Scientist: Which surface of the target does this antibody Fv cover?

Colleague: A largely helical, charge-rich patch, with adjoining strands and loops, on Drosophila large ribosomal subunit protein uL10m (mRpL10). All structures and binding effects here are computed, not measured.

Scientist: The target sequence is: RGKINIQRPKAPHYERARVVAVTQPKYPELPKAKSCFKTRAERTQQQQENPYNEIIAREVRNWLDHSRLVAFFHLSSITADDIFRVRVQLHKQNLHLKSYGSKIIEQAVKNTRYEAIVPLFHSNHCIVFSPDPEKTAALLRIVRRVPQMVLLGGIVEETMLSRNQLVAYAQMPGLHAVQAQLVQTLSQAPGHLIQQLQAHQNSFVQVLDVHAKNQMNEETPKST

The starting antibody is: VH: EVQLLESGGVLVQPGGSLRLSCAASGFRFNSYAMTWVRQAPGKGLEWVSSINWVGDNTQFADSVKGRFTISRDNSKNTLYLQMNSLKGEDTAVYYCARDRFDSAYGLYMDVWGQGTLVTVSS VL: DIQMTQSPSSLSASVGDSITITCRASQSISSYLNWYQQKPGKAPNLLIYGASSLQSGVPSRFSGSGSGTDFTLTIRTLQPEDFATYYCQQGQEYPRTFGPGTVVDFR

Numbering runs sequentially along each chain. What does changing heavy-chain aspartate 102 to leucine do?

Colleague: Predicted affinity falls, so the start remains the incumbent. Asp102 only grazes target Trp63, His91 and His96, and the leucine variant has no reliable placement. Such faint contacts don't explain the loss.

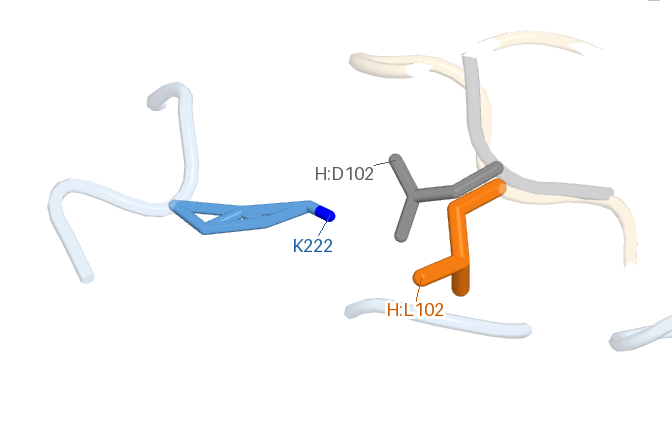
Heavy-chain aspartate 102 to leucine with target Lys222; old side chains are gray, new ones orange and target residues blue. Only one of the repeated predictions is pictured each time, with dashes for its possible hydrogen bonds; the discussion ignores those that don't recur across predictions.

Scientist: What about heavy-chain aspartate 99 to threonine?

Colleague: It underperforms the incumbent in silico and is dropped. Asp99 hardly reaches target His66, and the variant's position is uncertain. The aspartate may instead support the shape of its own loop, CDR-H3.

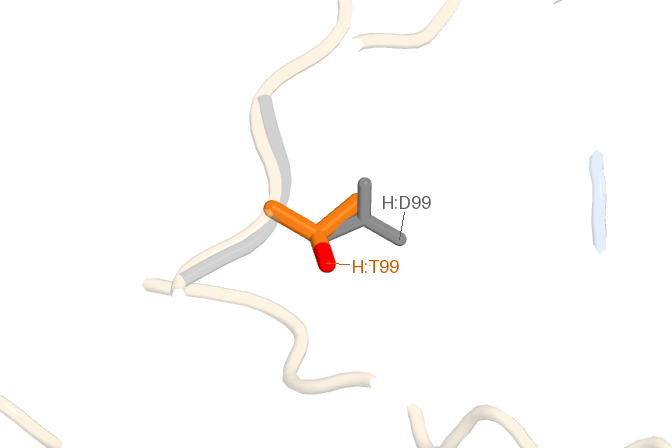
Heavy-chain aspartate 99 to threonine, with no target residue close enough to draw.

Scientist: And heavy-chain glutamine 59 to tyrosine?

Colleague: The modelled interaction gets much stronger, making this the incumbent. In CDR-H2, Gln59 has no lasting target contact, whereas Tyr59 hydrogen-bonds to target Asp65 and rests against it as the pose shifts. The rigid ring plausibly holds its hydroxyl where the carboxylate can accept a bond.

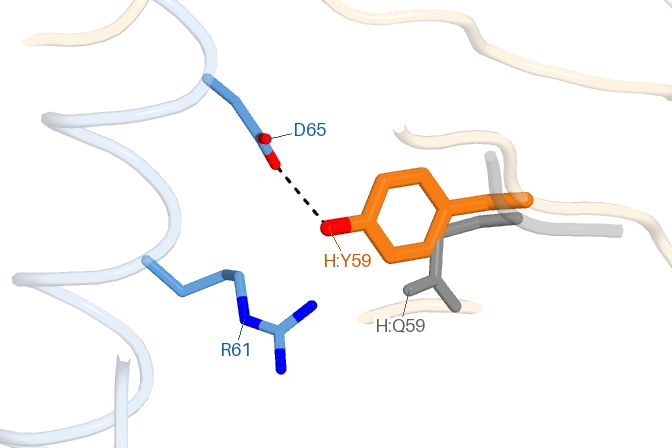
Heavy-chain glutamine 59 to tyrosine, with target Arg61 and Asp65.

Scientist: How does heavy-chain alanine 104 to glutamate fare with light-chain glutamine 92 to tryptophan?

Colleague: The pair is superior by the score, and both carry forward. Light-chain Gln92, in CDR-L3, merely brushes target Arg58 and Asn62, while Trp92 lies against target Ile55. Heavy-chain position 104 makes no persistent contact either way. The new hydrophobic contact is a likely contributor, but neither substitution is tested alone.

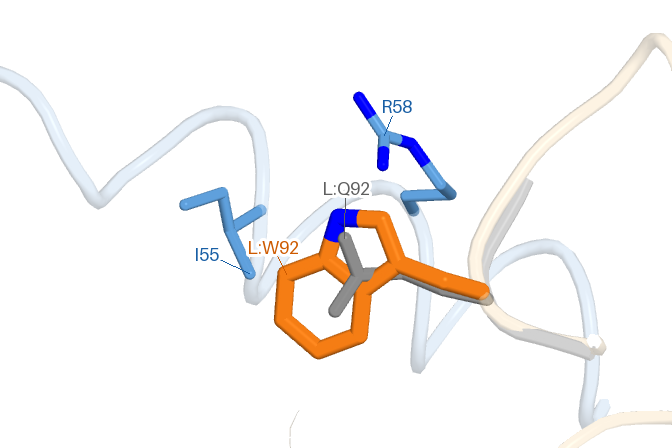
Light-chain glutamine 92 to tryptophan, with target Ile55 and Arg58.

Scientist: Suppose the heavy chain takes valine 54 to glutamate and serine 103 to arginine?

Colleague: Predicted affinity falls sharply, and the incumbent stays. Val54 sits against target Glu158, while Ser103 fits against target Glu59 and Trp63 and hydrogen-bonds to Lys98. The variant has no dependable pose. Either substitution could bring like charges together: glutamate near Glu158, arginine near Lys98.

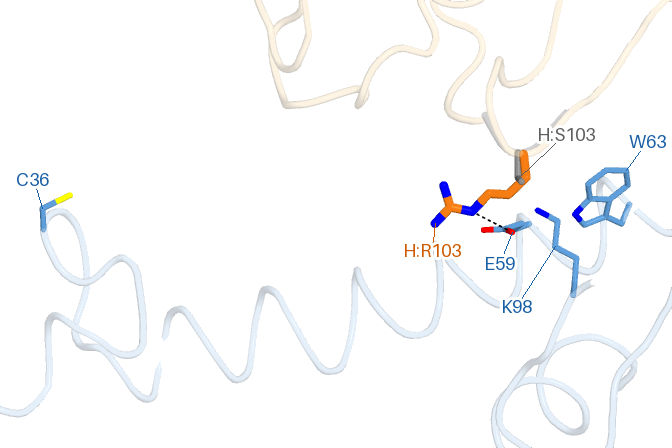
Heavy-chain serine 103 to arginine, with target Cys36, Glu59, Trp63 and Lys98.

Scientist: What of heavy-chain tyrosine 59 to lysine plus serine 103 to tryptophan?

Colleague: That variant is far inferior by the score and is set aside. It removes the hydroxyls that bond to target Asp65 and Lys98, and no convincing arrangement emerges. Lysine could in principle pair with Asp65, but it is flexible, and tryptophan may overfill the serine's space.

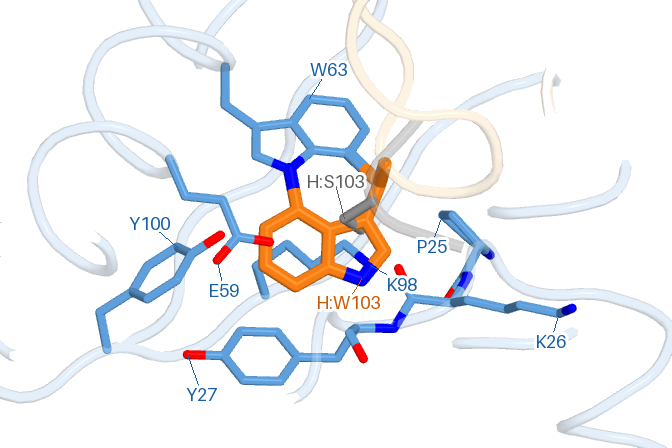
Heavy-chain serine 103 to tryptophan, with target residues including Glu59, Trp63 and Lys98.

Scientist: And heavy-chain valine 54 to serine with aspartate 56 to serine?

Colleague: Predicted affinity rises, and both join the incumbent. Each serine hydrogen-bonds to target Glu158, and Ser54 keeps the valine's packing there, although Asp56's salt bridge to target Arg113 goes. The pose shifts: heavy-chain Trp53 gains contact with Glu158 but loses its packing against target Asp65 and its bond to the Leu64 backbone. Small hydrogen-bond donors seem to suit this glutamate better than a hydrophobic group and another acid.

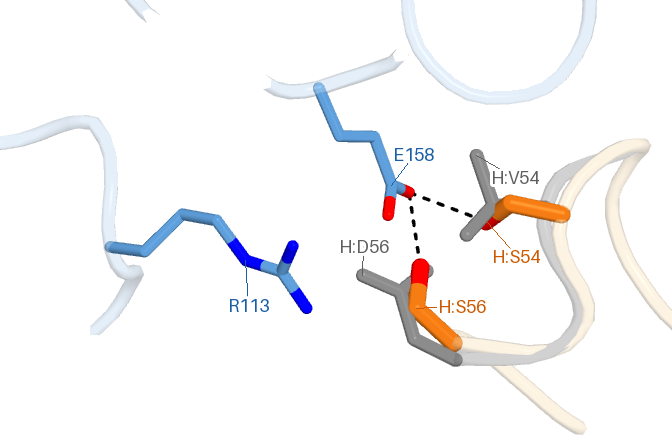
Heavy-chain valine 54 to serine and aspartate 56 to serine, with target Arg113 and Glu158.

Scientist: What happens with heavy-chain asparagine 52 to threonine, phenylalanine 101 to asparagine and serine 103 to tyrosine?

Colleague: The modelled interaction gets much weaker, so none is kept. In the incumbent, Asn52 touches target Asp65, Phe101 lies across target Glu59, Asn62, Trp63 and His66, and Ser103 bonds to target Lys98. The variant cannot be placed reliably. Losing the phenyl ring or crowding position 103 could each be costly, but the effects can't be separated.

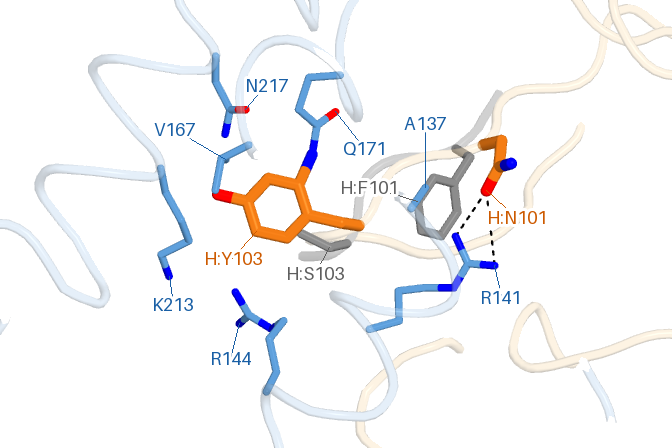
Heavy-chain serine 103 to tyrosine and phenylalanine 101 to asparagine, with target residues including Arg141, Arg144 and Gln171.

Scientist: How about heavy-chain tyrosine 59 to lysine alongside light-chain tryptophan 92 to phenylalanine?

Colleague: They are predicted to weaken binding greatly, and the incumbent holds. There, Tyr59 bonds to target Asp65, while Trp92 leans on target Ile55 and Arg58, its backbone bonding to that arginine. The new pose is unresolved. Both Lys59 variants fare badly, which casts suspicion on lysine, though phenylalanine's smaller ring may also matter.

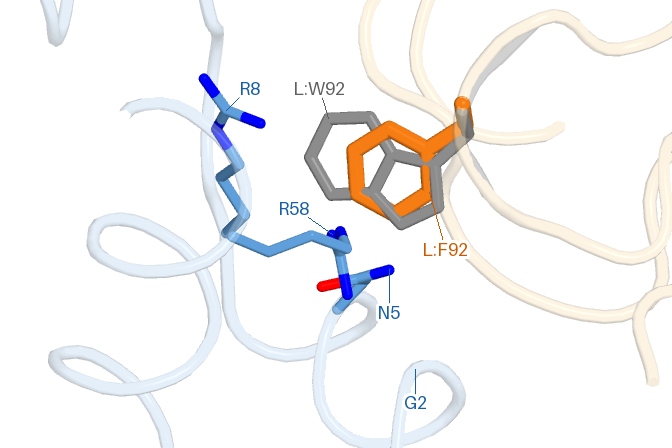
Light-chain tryptophan 92 to phenylalanine, with target Gly2, Asn5, Arg8 and Arg58.

Scientist: And heavy-chain asparagine 30 to glutamine with asparagine 52 to threonine?

Colleague: This variant underperforms heavily in silico and is discarded. Asn30, in CDR-H1, hydrogen-bonds to target Arg68, and Asn52 meets target Asp65; their replacements have no trustworthy contacts. Thr52 now features in two large losses, so its branched side chain may fit poorly, but it is never changed alone.

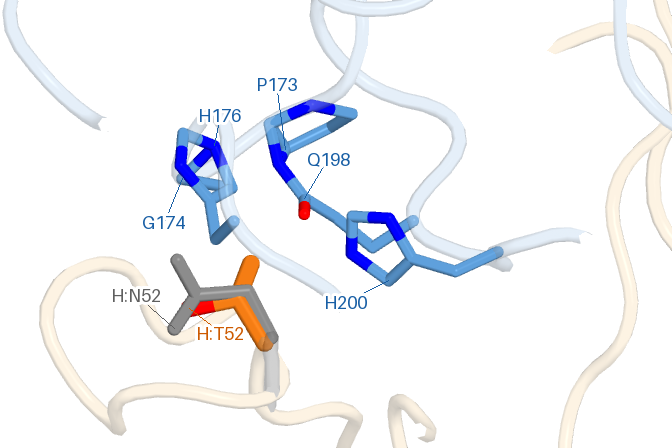
Heavy-chain asparagine 52 to threonine, with target residues including Pro173, His176 and His200.

Scientist: What follows from heavy-chain serine 31 to asparagine and asparagine 52 to serine?

Colleague: Predicted affinity rises slightly, giving a new incumbent. Asn31 keeps the hydrogen bond to target Arg68 and the packing against Pro131, trading a bond to the Pro131 backbone for packing against Arg68. Ser52 still touches target Asp65. As the pose shifts, heavy-chain Asn30 rests on Arg68 instead of bonding to it, and heavy-chain Trp53 regains its packing against Asp65. These exchanges may nearly cancel.

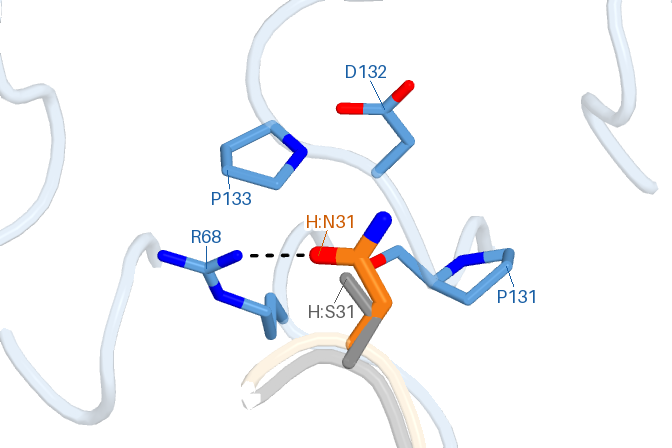
Heavy-chain serine 31 to asparagine, with target Arg68, Pro131, Asp132 and Pro133.

Scientist: What about heavy-chain tryptophan 53 to arginine with serine 54 to tyrosine?

Colleague: By the score it is far inferior, so the incumbent stands. Trp53 spreads over target Asp65 through Arg68, plus Glu157 and Glu158, and bonds to the backbone of Leu64, Asp65 and Ser67. Ser54 bonds to target Glu158. The variant finds no clear pose. Despite the nearby acids, arginine probably cannot replace that broad ring, and tyrosine may crowd Glu158.

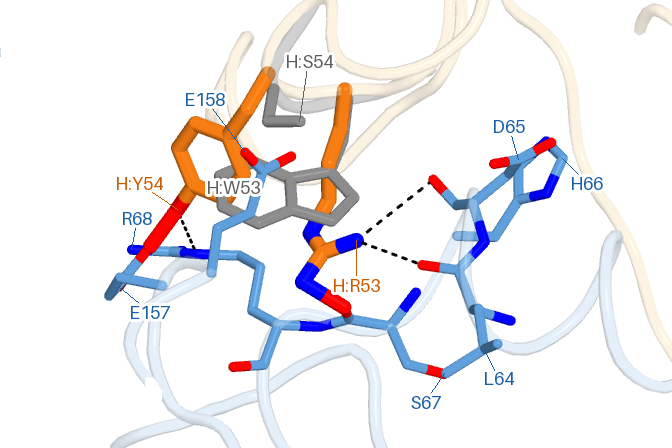
Heavy-chain tryptophan 53 to arginine and serine 54 to tyrosine, with target Leu64 through Arg68, Glu157 and Glu158.

Scientist: And heavy-chain asparagine 30 to tryptophan plus aspartate 102 to tryptophan?

Colleague: The modelled interaction gets weaker, and neither is retained. Trp30 keeps contact with target Arg68 and adds Ala177, while Trp102 presses on target His96, which Asp102 only skims. Heavy-chain Ser103 and Glu104 also gain backbone hydrogen bonds with target His13. These added contacts don't explain the decline, though both variants replacing Asp102 lose ground, hinting that the aspartate matters.

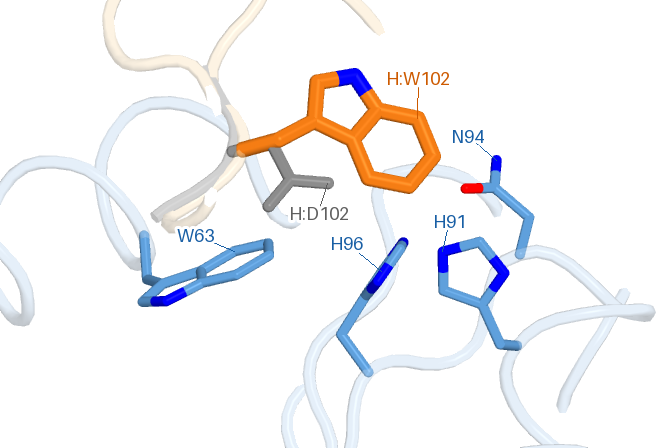
Heavy-chain aspartate 102 to tryptophan, with target Trp63, His91, Asn94 and His96.

Scientist: How does heavy-chain alanine 33 to glutamine do?

Colleague: It is predicted to weaken binding severely, leaving the incumbent unchanged. Ala33's methyl group sits against target His66, and the glutamine variant has no credible placement. There is probably too little room for the longer side chain.

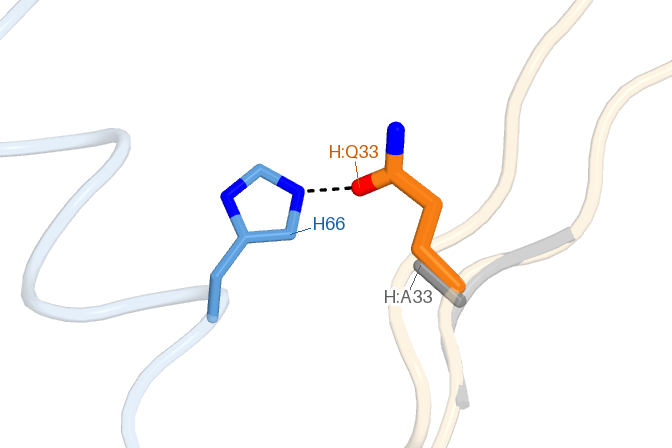
Heavy-chain alanine 33 to glutamine, with target His66.

Scientist: Which variant is best overall?

Colleague: The one combining heavy-chain Asn31, Ser52, Ser54, Ser56, Tyr59 and Glu104 with light-chain Trp92. It far outperforms the start in silico, with a confidently predicted interface.

Its sequence is: VH: EVQLLESGGVLVQPGGSLRLSCAASGFRFNNYAMTWVRQAPGKGLEWVSSISWSGSNTYFADSVKGRFTISRDNSKNTLYLQMNSLKGEDTAVYYCARDRFDSEYGLYMDVWGQGTLVTVSS VL: DIQMTQSPSSLSASVGDSITITCRASQSISSYLNWYQQKPGKAPNLLIYGASSLQSGVPSRFSGSGSGTDFTLTIRTLQPEDFATYYCQQGWEYPRTFGPGTVVDFR

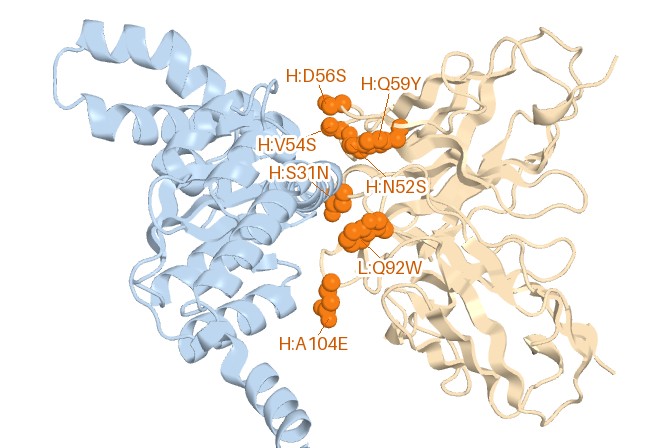
The whole final complex, target pale blue and binder pale orange, with side chains that differ from the start as orange spheres.

Scientist: So what does this target want from a binder?

Colleague: The predictions favor aromatic anchors among small polar side chains. On the heavy chain, the anchors are Tyr59 at target Asp65, the only isolated gain, Trp53 across target Asp65 to Arg68, and Phe101 on the target helix around Trp63. Heavy-chain serines 54 and 56 suit target Glu158, and heavy-chain Asn31 suits target Arg68. Light-chain Trp92 covers target Ile55, while salt bridges join light-chain Glu93 to target Arg58 and heavy-chain Arg28 to target Glu134.

They also favor keeping heavy-chain Ala33 small and retaining Asp99 and Asp102, despite the aspartates' faint contacts. Less certainly, because the evidence comes from combined substitutions, they argue against losing the aromatic anchors and, on the heavy chain, against bulk at 103, threonine at 52, and an acid or large ring at 54.